# Reading a nanobody interface on a DNA methyltransferase

A lysine projects from a helix of the target, methylated-DNA--[protein]-cysteine S-methyltransferase, and hydrogen-bonds to the backbone of the starting nanobody's CDR3 loop. All structures and outcomes here are computed predictions, and none is a laboratory measurement.

Target: MPVAIFQKAVWEATKQVPRGKVTTYAAIAKFIGRPRAARAVGNALNKNPYSPKVPCHRVVKSNGSLGGFAGGARKKKQFLEREGVKIRNNKVIDFGEKILNII

Starting nanobody: DVQLVESGGGLVQPGGSLRLSCAASGFTFSDYIMGWFRQAPGKEREFIGSIGTGGGKAFYAVSEKGRFTISRDNSKNTLYLQMNSLRPEDTAVYYCAAHDLLSSSPDWEYWGQGTLVTVSS

Structure prediction before any mutation:
Amino acid sequence: MPVAIFQKAVWEATKQVPRGKVTTYAAIAKFIGRPRAARAVGNALNKNPYSPKVPCHRVVKSNGSLGGFAGGARKKKQFLEREGVKIRNNKVIDFGEKILNII
Amino acid sequence: DVQLVESGGGLVQPGGSLRLSCAASGFTFSDYIMGWFRQAPGKEREFIGSIGTGGGKAFYAVSEKGRFTISRDNSKNTLYLQMNSLRPEDTAVYYCAAHDLLSSSPDWEYWGQGTLVTVSS
């Protein structure tokens, strides 16, 4: 998959996540048909020239921990908490209720 | 003018199925991410799921427990929600919504008027 097509697919998948919900780097990778590409998903989100309209703060690690963010972990926490997603010890509270399923 | 018009709602018995449609006009349908939401009386509007511009896989809220399927037909400018194993708690007004891939807002821009689904014995 060409790099530009991959990055666009990552951004489109991320925009589907509404406020108050989260997804994971692994889930986005699975969604776009590249299930082993979770690290590359993270890189594509960090290089997004359309930030903040692509809500990369809603993408977290599979264990519920926040992961990286261009504005830093404190800002990522602030954005998520503003949307009703509570964070404790760098992890999403009620992660099973906040995470989206892919089918 | 952009219009989203939901249809297919009605009264259904518990355990039954319904297929909702959302007819879109006034914009290039294939450029938009589409989604379904619902609002039960006295409740906040709830996200059901969303589907990308090309169709295929979709995101779903965990609360749907695999009973609902979202699809789209870009040749007909139509979004669908197949609902199976319906329960009284699924009673709500169902809304389709559209989100421009290049929009600067995380909020969904266009909404239909809704179609009522009542699940009752």

Numbering is sequential along each chain, with no antibody scheme, making that lysine target K15. Nearby, the binder's CDR2 meets target E12 and Q16, while binder A58 and Y60 pair their backbones with the target's terminal strand. The best design so far serves as the parent sequence for each variant.

## K57I and L101E

Would K57I with L101E make this a worse binder or a better one? Worse, the prediction says. In the parent, binder K57 rests against target F31 and I103, and binder L101 against target E12. The variant has no reliable pose. A glutamate beside E12 could be repelled, but either mutation may be responsible.

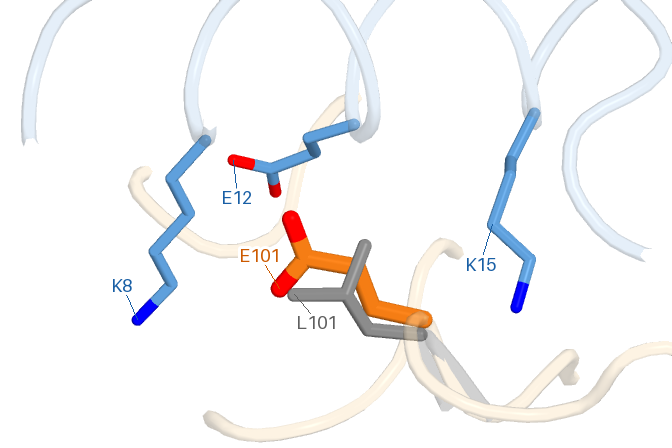
L101E is overlaid on the parent pose, with the old side chain gray, the new one orange, and target K8, E12 and K15 blue. In every panel, a dashed line is a polar contact in that particular model; the text goes by what most predictions agree on, which may be fewer bonds.

## S50Y and F59W

What should we expect from S50Y with F59W? Diminished binding is predicted. Binder S50 hydrogen-bonds to target Q16, and binder F59 nestles among target A13, Q16, F31, L100 and I102. Both replacements are larger, so crowding may explain why the variant cannot be placed with confidence.

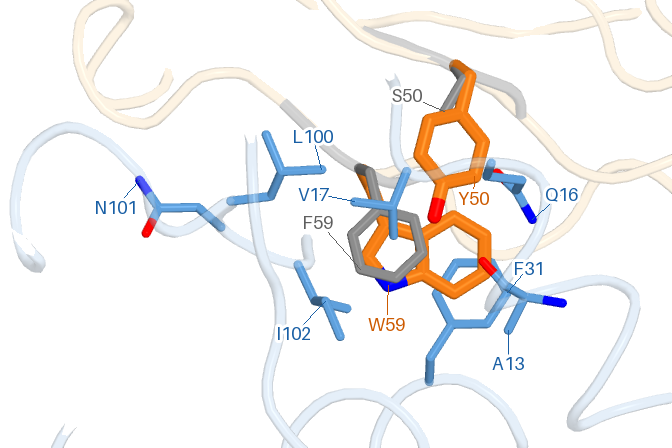
F59W and S50Y are overlaid on the parent pose near target Q16, F31 and L100.

## S103H and S104T

Do S103H and S104T reduce affinity? No, predicted affinity rises greatly, and this variant becomes the parent sequence. Binder S103 bonds to target K15 through its backbone; H103 also bonds to K15 and adds contact with target Y50 and V54. Binder position 104 only grazes target K53 before and after, and binder I51 loses its backbone bond to target Q16. The histidine ring's extra surface plausibly helps, though it is not tested alone.

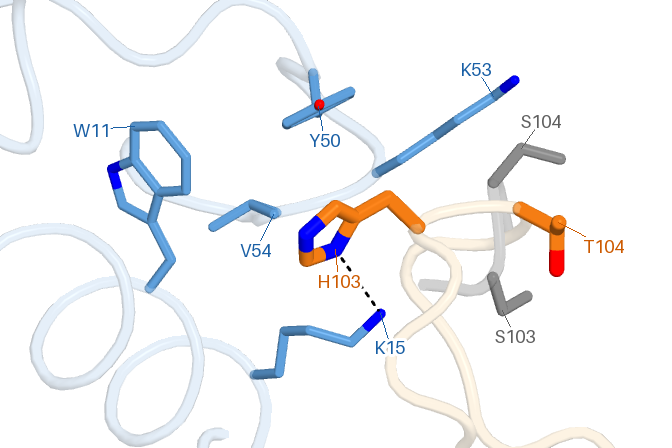
S103H and S104T appear with target K15, Y50, K53 and V54.

## T53S and D100K

What consequence do T53S and D100K have? Modelled binding becomes much weaker, with no dependable pose. In the parent, binder T53 skims target E12, and the backbone of binder D100 bonds to target K15. Swapping a negative charge for a positive one near that lysine may be the costlier change.

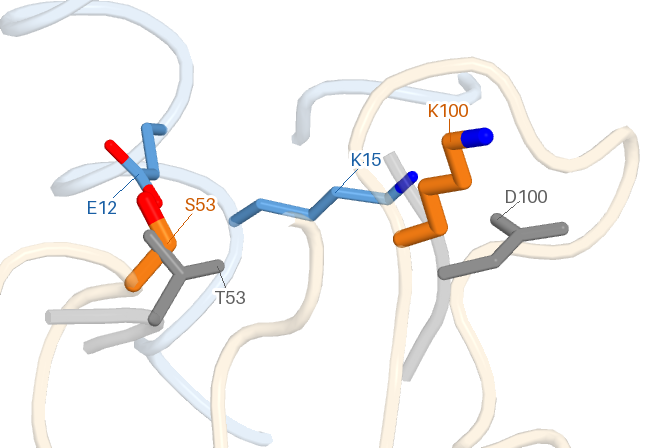
T53S and D100K appear with target E12 and K15.

## K57E and H99I

Can K57E with H99I be called beneficial? No, the pair is predicted to be highly detrimental. Binder K57 now bonds to the backbone of target K30 and lies along target F31, I102 and I103, while binder H99 leans on target K15. Glutamate cannot donate lysine's hydrogen bond, which may partly explain the variant's uncertain placement.

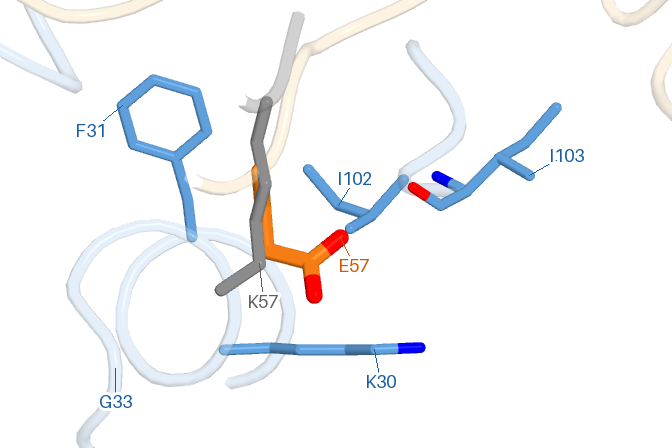
K57E appears with target K30, F31, I102 and I103.

## K57Y and S105D

Would K57Y with S105D make binding worse or better? Far worse, by prediction, and no clear pose emerges. Binder S105 only brushes target K53, so suspicion falls on binder position 57, where a rigid ring may fail to follow lysine's path toward target K30. The aspartate could also contribute.

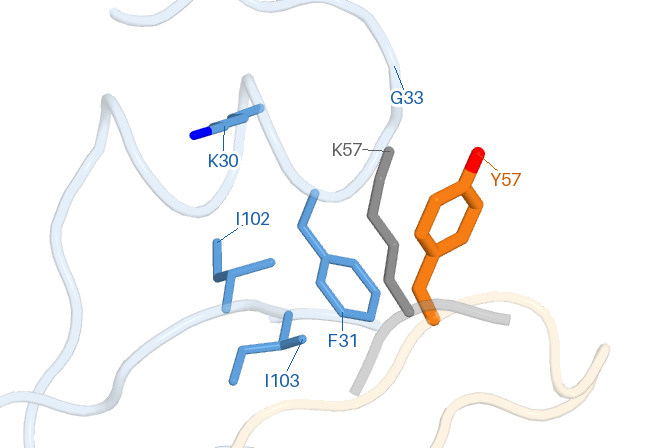
K57Y is overlaid on the parent pose near target K30, F31 and I103.

## S105M and W108V

What is the expected effect of S105M with W108V? Binding is expected to fall sharply, and the pose is unresolved. In the parent, binder S105 scarcely reaches target K53, and binder W108 scarcely reaches target Q16 and P18. Such faint contacts do not explain the loss.

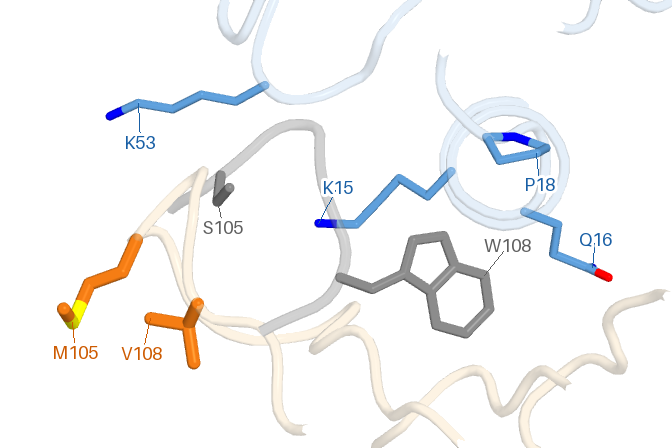
W108V and S105M are overlaid on the parent pose near target Q16, P18 and K53.

## I33L and F59L

Do I33L and F59L lower affinity? No, predicted affinity seems about steady, and the parent sequence stays. Binder L33 keeps isoleucine's contacts with target E12, K15 and Q16. Binder L59 holds target F31 and I102 but releases Q16 and L100. Binder S50 and K57 lose hydrogen bonds, while new contacts form with target R19, N101 and I103, perhaps compensating.

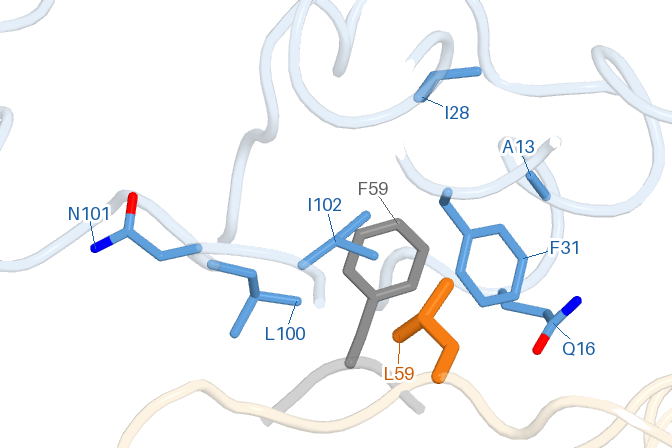
F59L appears with target Q16, F31, L100 and I102.

## L101T and D107S

What do L101T and D107S do to binding? It becomes much weaker in the prediction. Binder T101 trades leucine's contact with target E12 for a backbone bond to target K15, and binder K57 and D100 lose hydrogen bonds. Binder D107 forms salt bridges with target R19 and R58, whereas S107 finds no lasting partner. Losing that charge pairing is a likely cause.

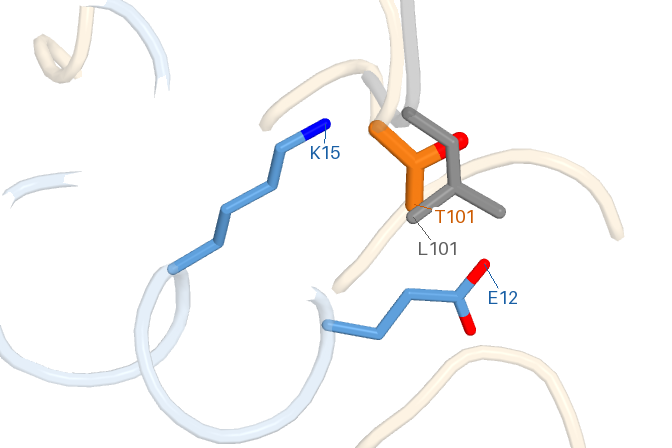
L101T appears with target E12 and K15.

## T104W and S105H

Does engagement benefit from T104W with S105H? No, it is predicted to suffer badly. Both original binder residues merely graze target K53. The larger rings might disturb the loop, but the variant offers no trustworthy pose to check.

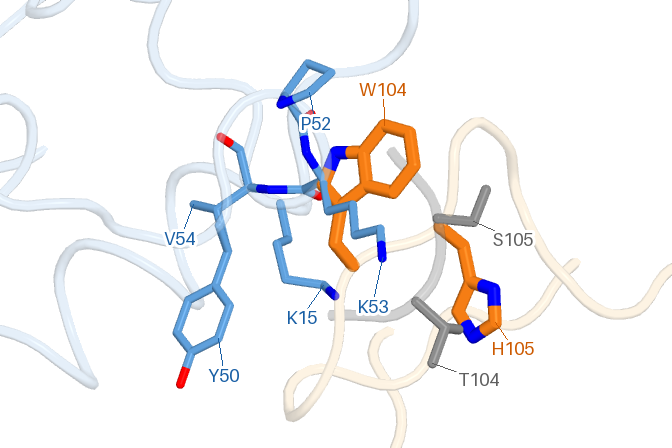
T104W and S105H are overlaid on the parent pose near target Y50, P52 and K53.

## A58P and P106W

Would A58P with P106W leave the binder worse or better? Worse, as modelled, and in a different pose. Binder A58 pairs its backbone with target I103; proline lacks the amide hydrogen used in strand pairing and just brushes target F31. Binder position 106 leaves target K53 and R58 for R36. Disrupted pairing may drive the shift.

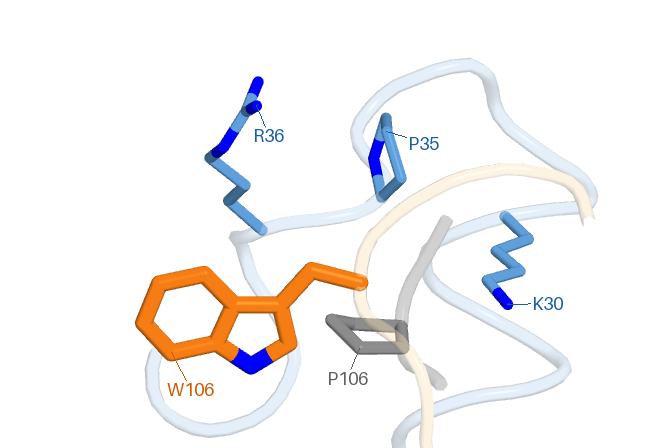
P106W appears near target K30, P35 and R36, with the old binder laid onto the new pose.

## P106W and W108F

What effect is expected from P106W with W108F? Greatly enhanced binding is predicted, and this variant becomes the parent sequence. Binder W106 keeps proline's contact with target K53 and backbone bond to target R58, and spreads over target V54, P55, H57 and F79. Binder position 108 stays peripheral, near target P18. The broad indole probably supplies the gain, which suggests that A58P hampers the previous variant, although neither is isolated.

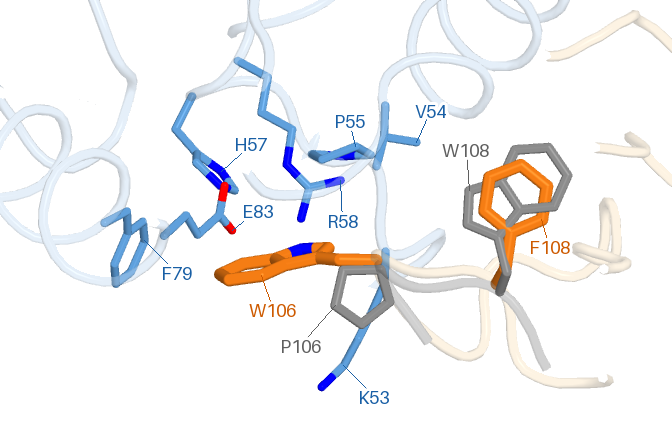
P106W and W108F appear with target V54, P55, H57, R58 and F79.

## S50H and T53R

Is affinity reduced by S50H with T53R? Yes, predicted affinity drops steeply, leaving no convincing pose. Binder S50 and T53 hydrogen-bond to target Q16 and E12, respectively. Arginine could in principle pair with E12, but larger side chains may not fit so close to the helix.

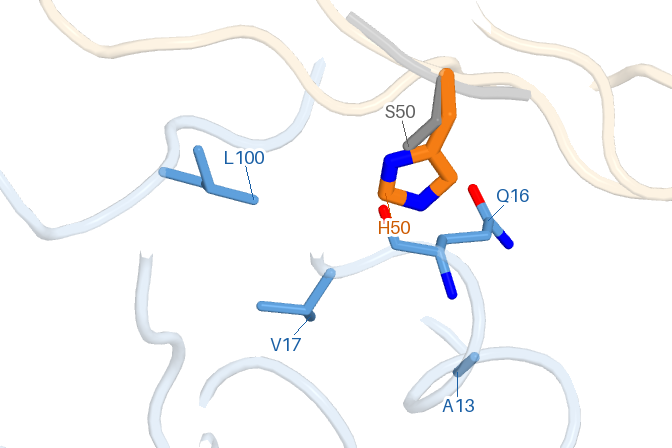
S50H is overlaid on the parent pose near target A13, Q16 and V17.

## F59S and H99Y

What follows from F59S with H99Y? Computed binding becomes much weaker, and placement is uncertain. Serine probably cannot cover target F31, L100 and I102 as binder F59 does, and tyrosine may not reproduce the hydrogen bond from binder H99 to target K15.

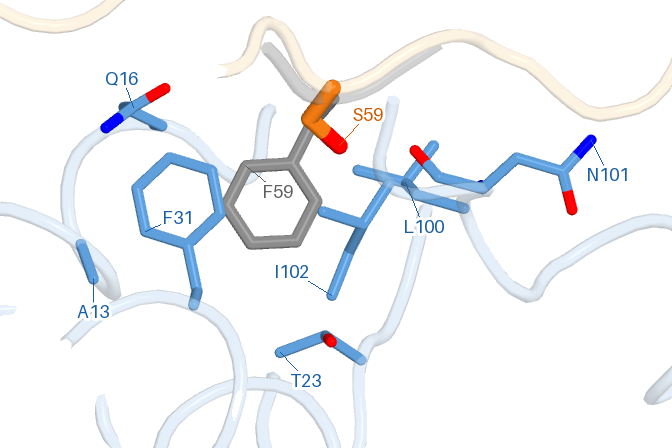
F59S is overlaid on the parent pose near target F31, L100 and I102.

## F59T and L101R

Can F59T with L101R be regarded as helpful? No, the predicted harm is large, with no settled pose. Binder L101 rests on target E12, so arginine offers a complementary charge. Any such benefit seems outweighed, perhaps because threonine covers the hydrophobic patch under binder F59 poorly.

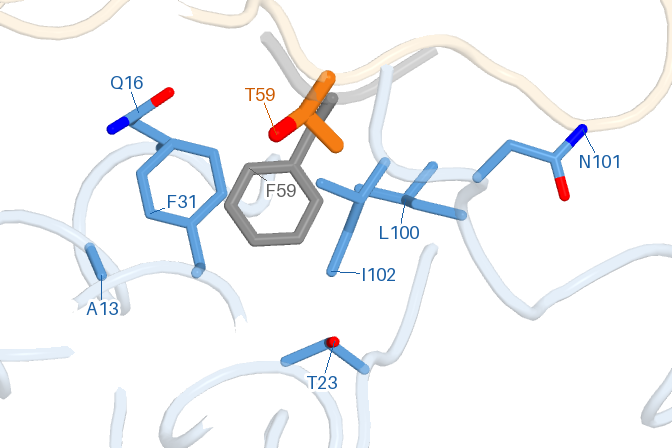
F59T is overlaid on the parent pose near target Q16, F31 and I102.

## K57G and T104V

Would K57G with T104V worsen binding or improve it? It worsens greatly in the prediction, which yields no firm pose. Binder T104 hardly meets target K53, whereas glycine removes the whole side chain reaching target K30, F31, I102 and I103. That deletion looks the likelier cause.

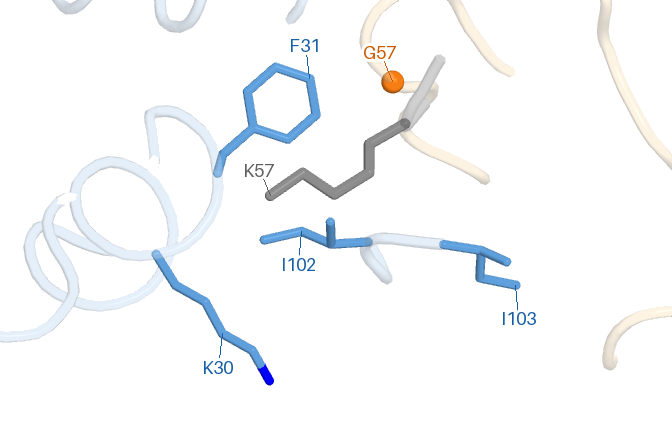
K57G is overlaid on the parent pose near target K30, F31, I102 and I103.

## A58W and S105D

What should A58W with S105D do to binding? The pair is expected to diminish it. Binder W58 preserves the backbone bond to target I103 and adds packing there, while binder position 105 stays marginal to target K15 and K53. Binder I33 loses touch with target E12, but the contacts give no clear explanation.

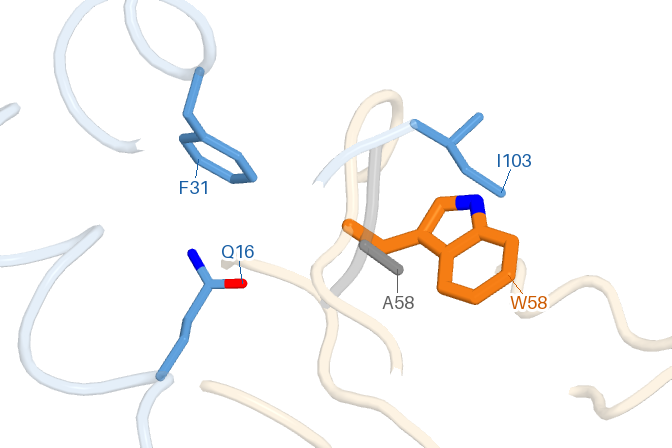
A58W appears with target Q16, F31 and I103.

## H103S and W106P

Do H103S and W106P reduce affinity? Yes, predicted affinity decreases. Binder H103 bonds to target K15 and lies against P52 and K53; serine only skims K15 and K53. Binder P106 keeps the bond to target R58 and touches target P52 and P55, but gives up K53, V54, H57 and F79. With binder T104 and F108 unchanged, this reversal supports the histidine and tryptophan as a pair.

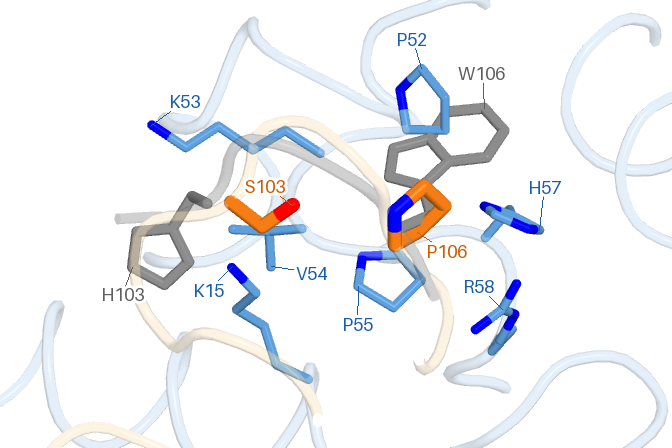
W106P and H103S appear with target K15, K53, P55 and R58.

## I51T and D107Y

What consequence do I51T and D107Y have? Predicted binding becomes far weaker, without a credible pose. Binder I51 makes only glancing contact with target Q16, but binder D107 pairs with target R19 and R58. Tyrosine, like serine, lacks the charge those arginines appear to favor.

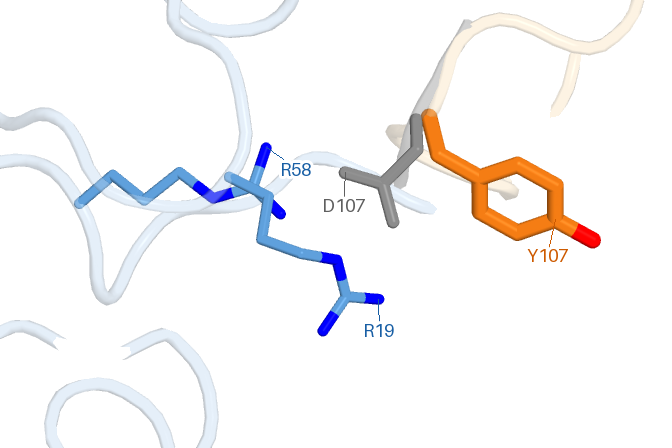
D107Y is overlaid on the parent pose near target R19 and R58.

## What this target asks of a binder

The best design overall carries S103H, S104T, P106W and W108F. Its interface is confidently modelled, and it is predicted to bind far better than the start.

Its sequence: DVQLVESGGGLVQPGGSLRLSCAASGFTFSDYIMGWFRQAPGKEREFIGSIGTGGGKAFYAVSEKGRFTISRDNSKNTLYLQMNSLRPEDTAVYYCAAHDLLHTSWDFEYWGQGTLVTVSS

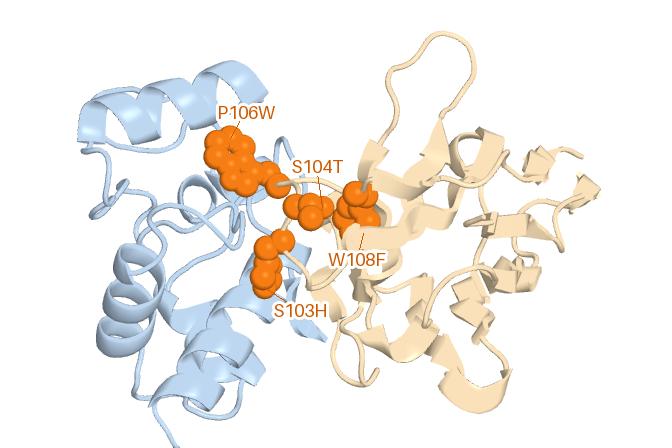
The whole complex shows the target in pale blue, the binder in pale orange, and side chains changed from the start as orange spheres.

In the binder's CDR3, the predictions favor histidine at 103 beside target K15, tryptophan at 106 across the patch around target P55 and F79, and aspartate at 107 facing target R19 and R58. They also favor keeping binder H99, D100 and L101 against the target helix.

In CDR2, they favor small hydroxyl residues at 50 and 53, lysine at 57, alanine at 58 with its backbone paired to the target strand, and a hydrophobe at 59, either phenylalanine or, alongside I33L, leucine.

They argue against bulk at binder position 50, proline at 58, small polar residues at 59, positive charge at 100 and loss of charge at 107. Even a light contact is no promise of freedom, since every variant replacing binder S105 fares worse. Because the mutations come in pairs, each single-position preference remains an inference.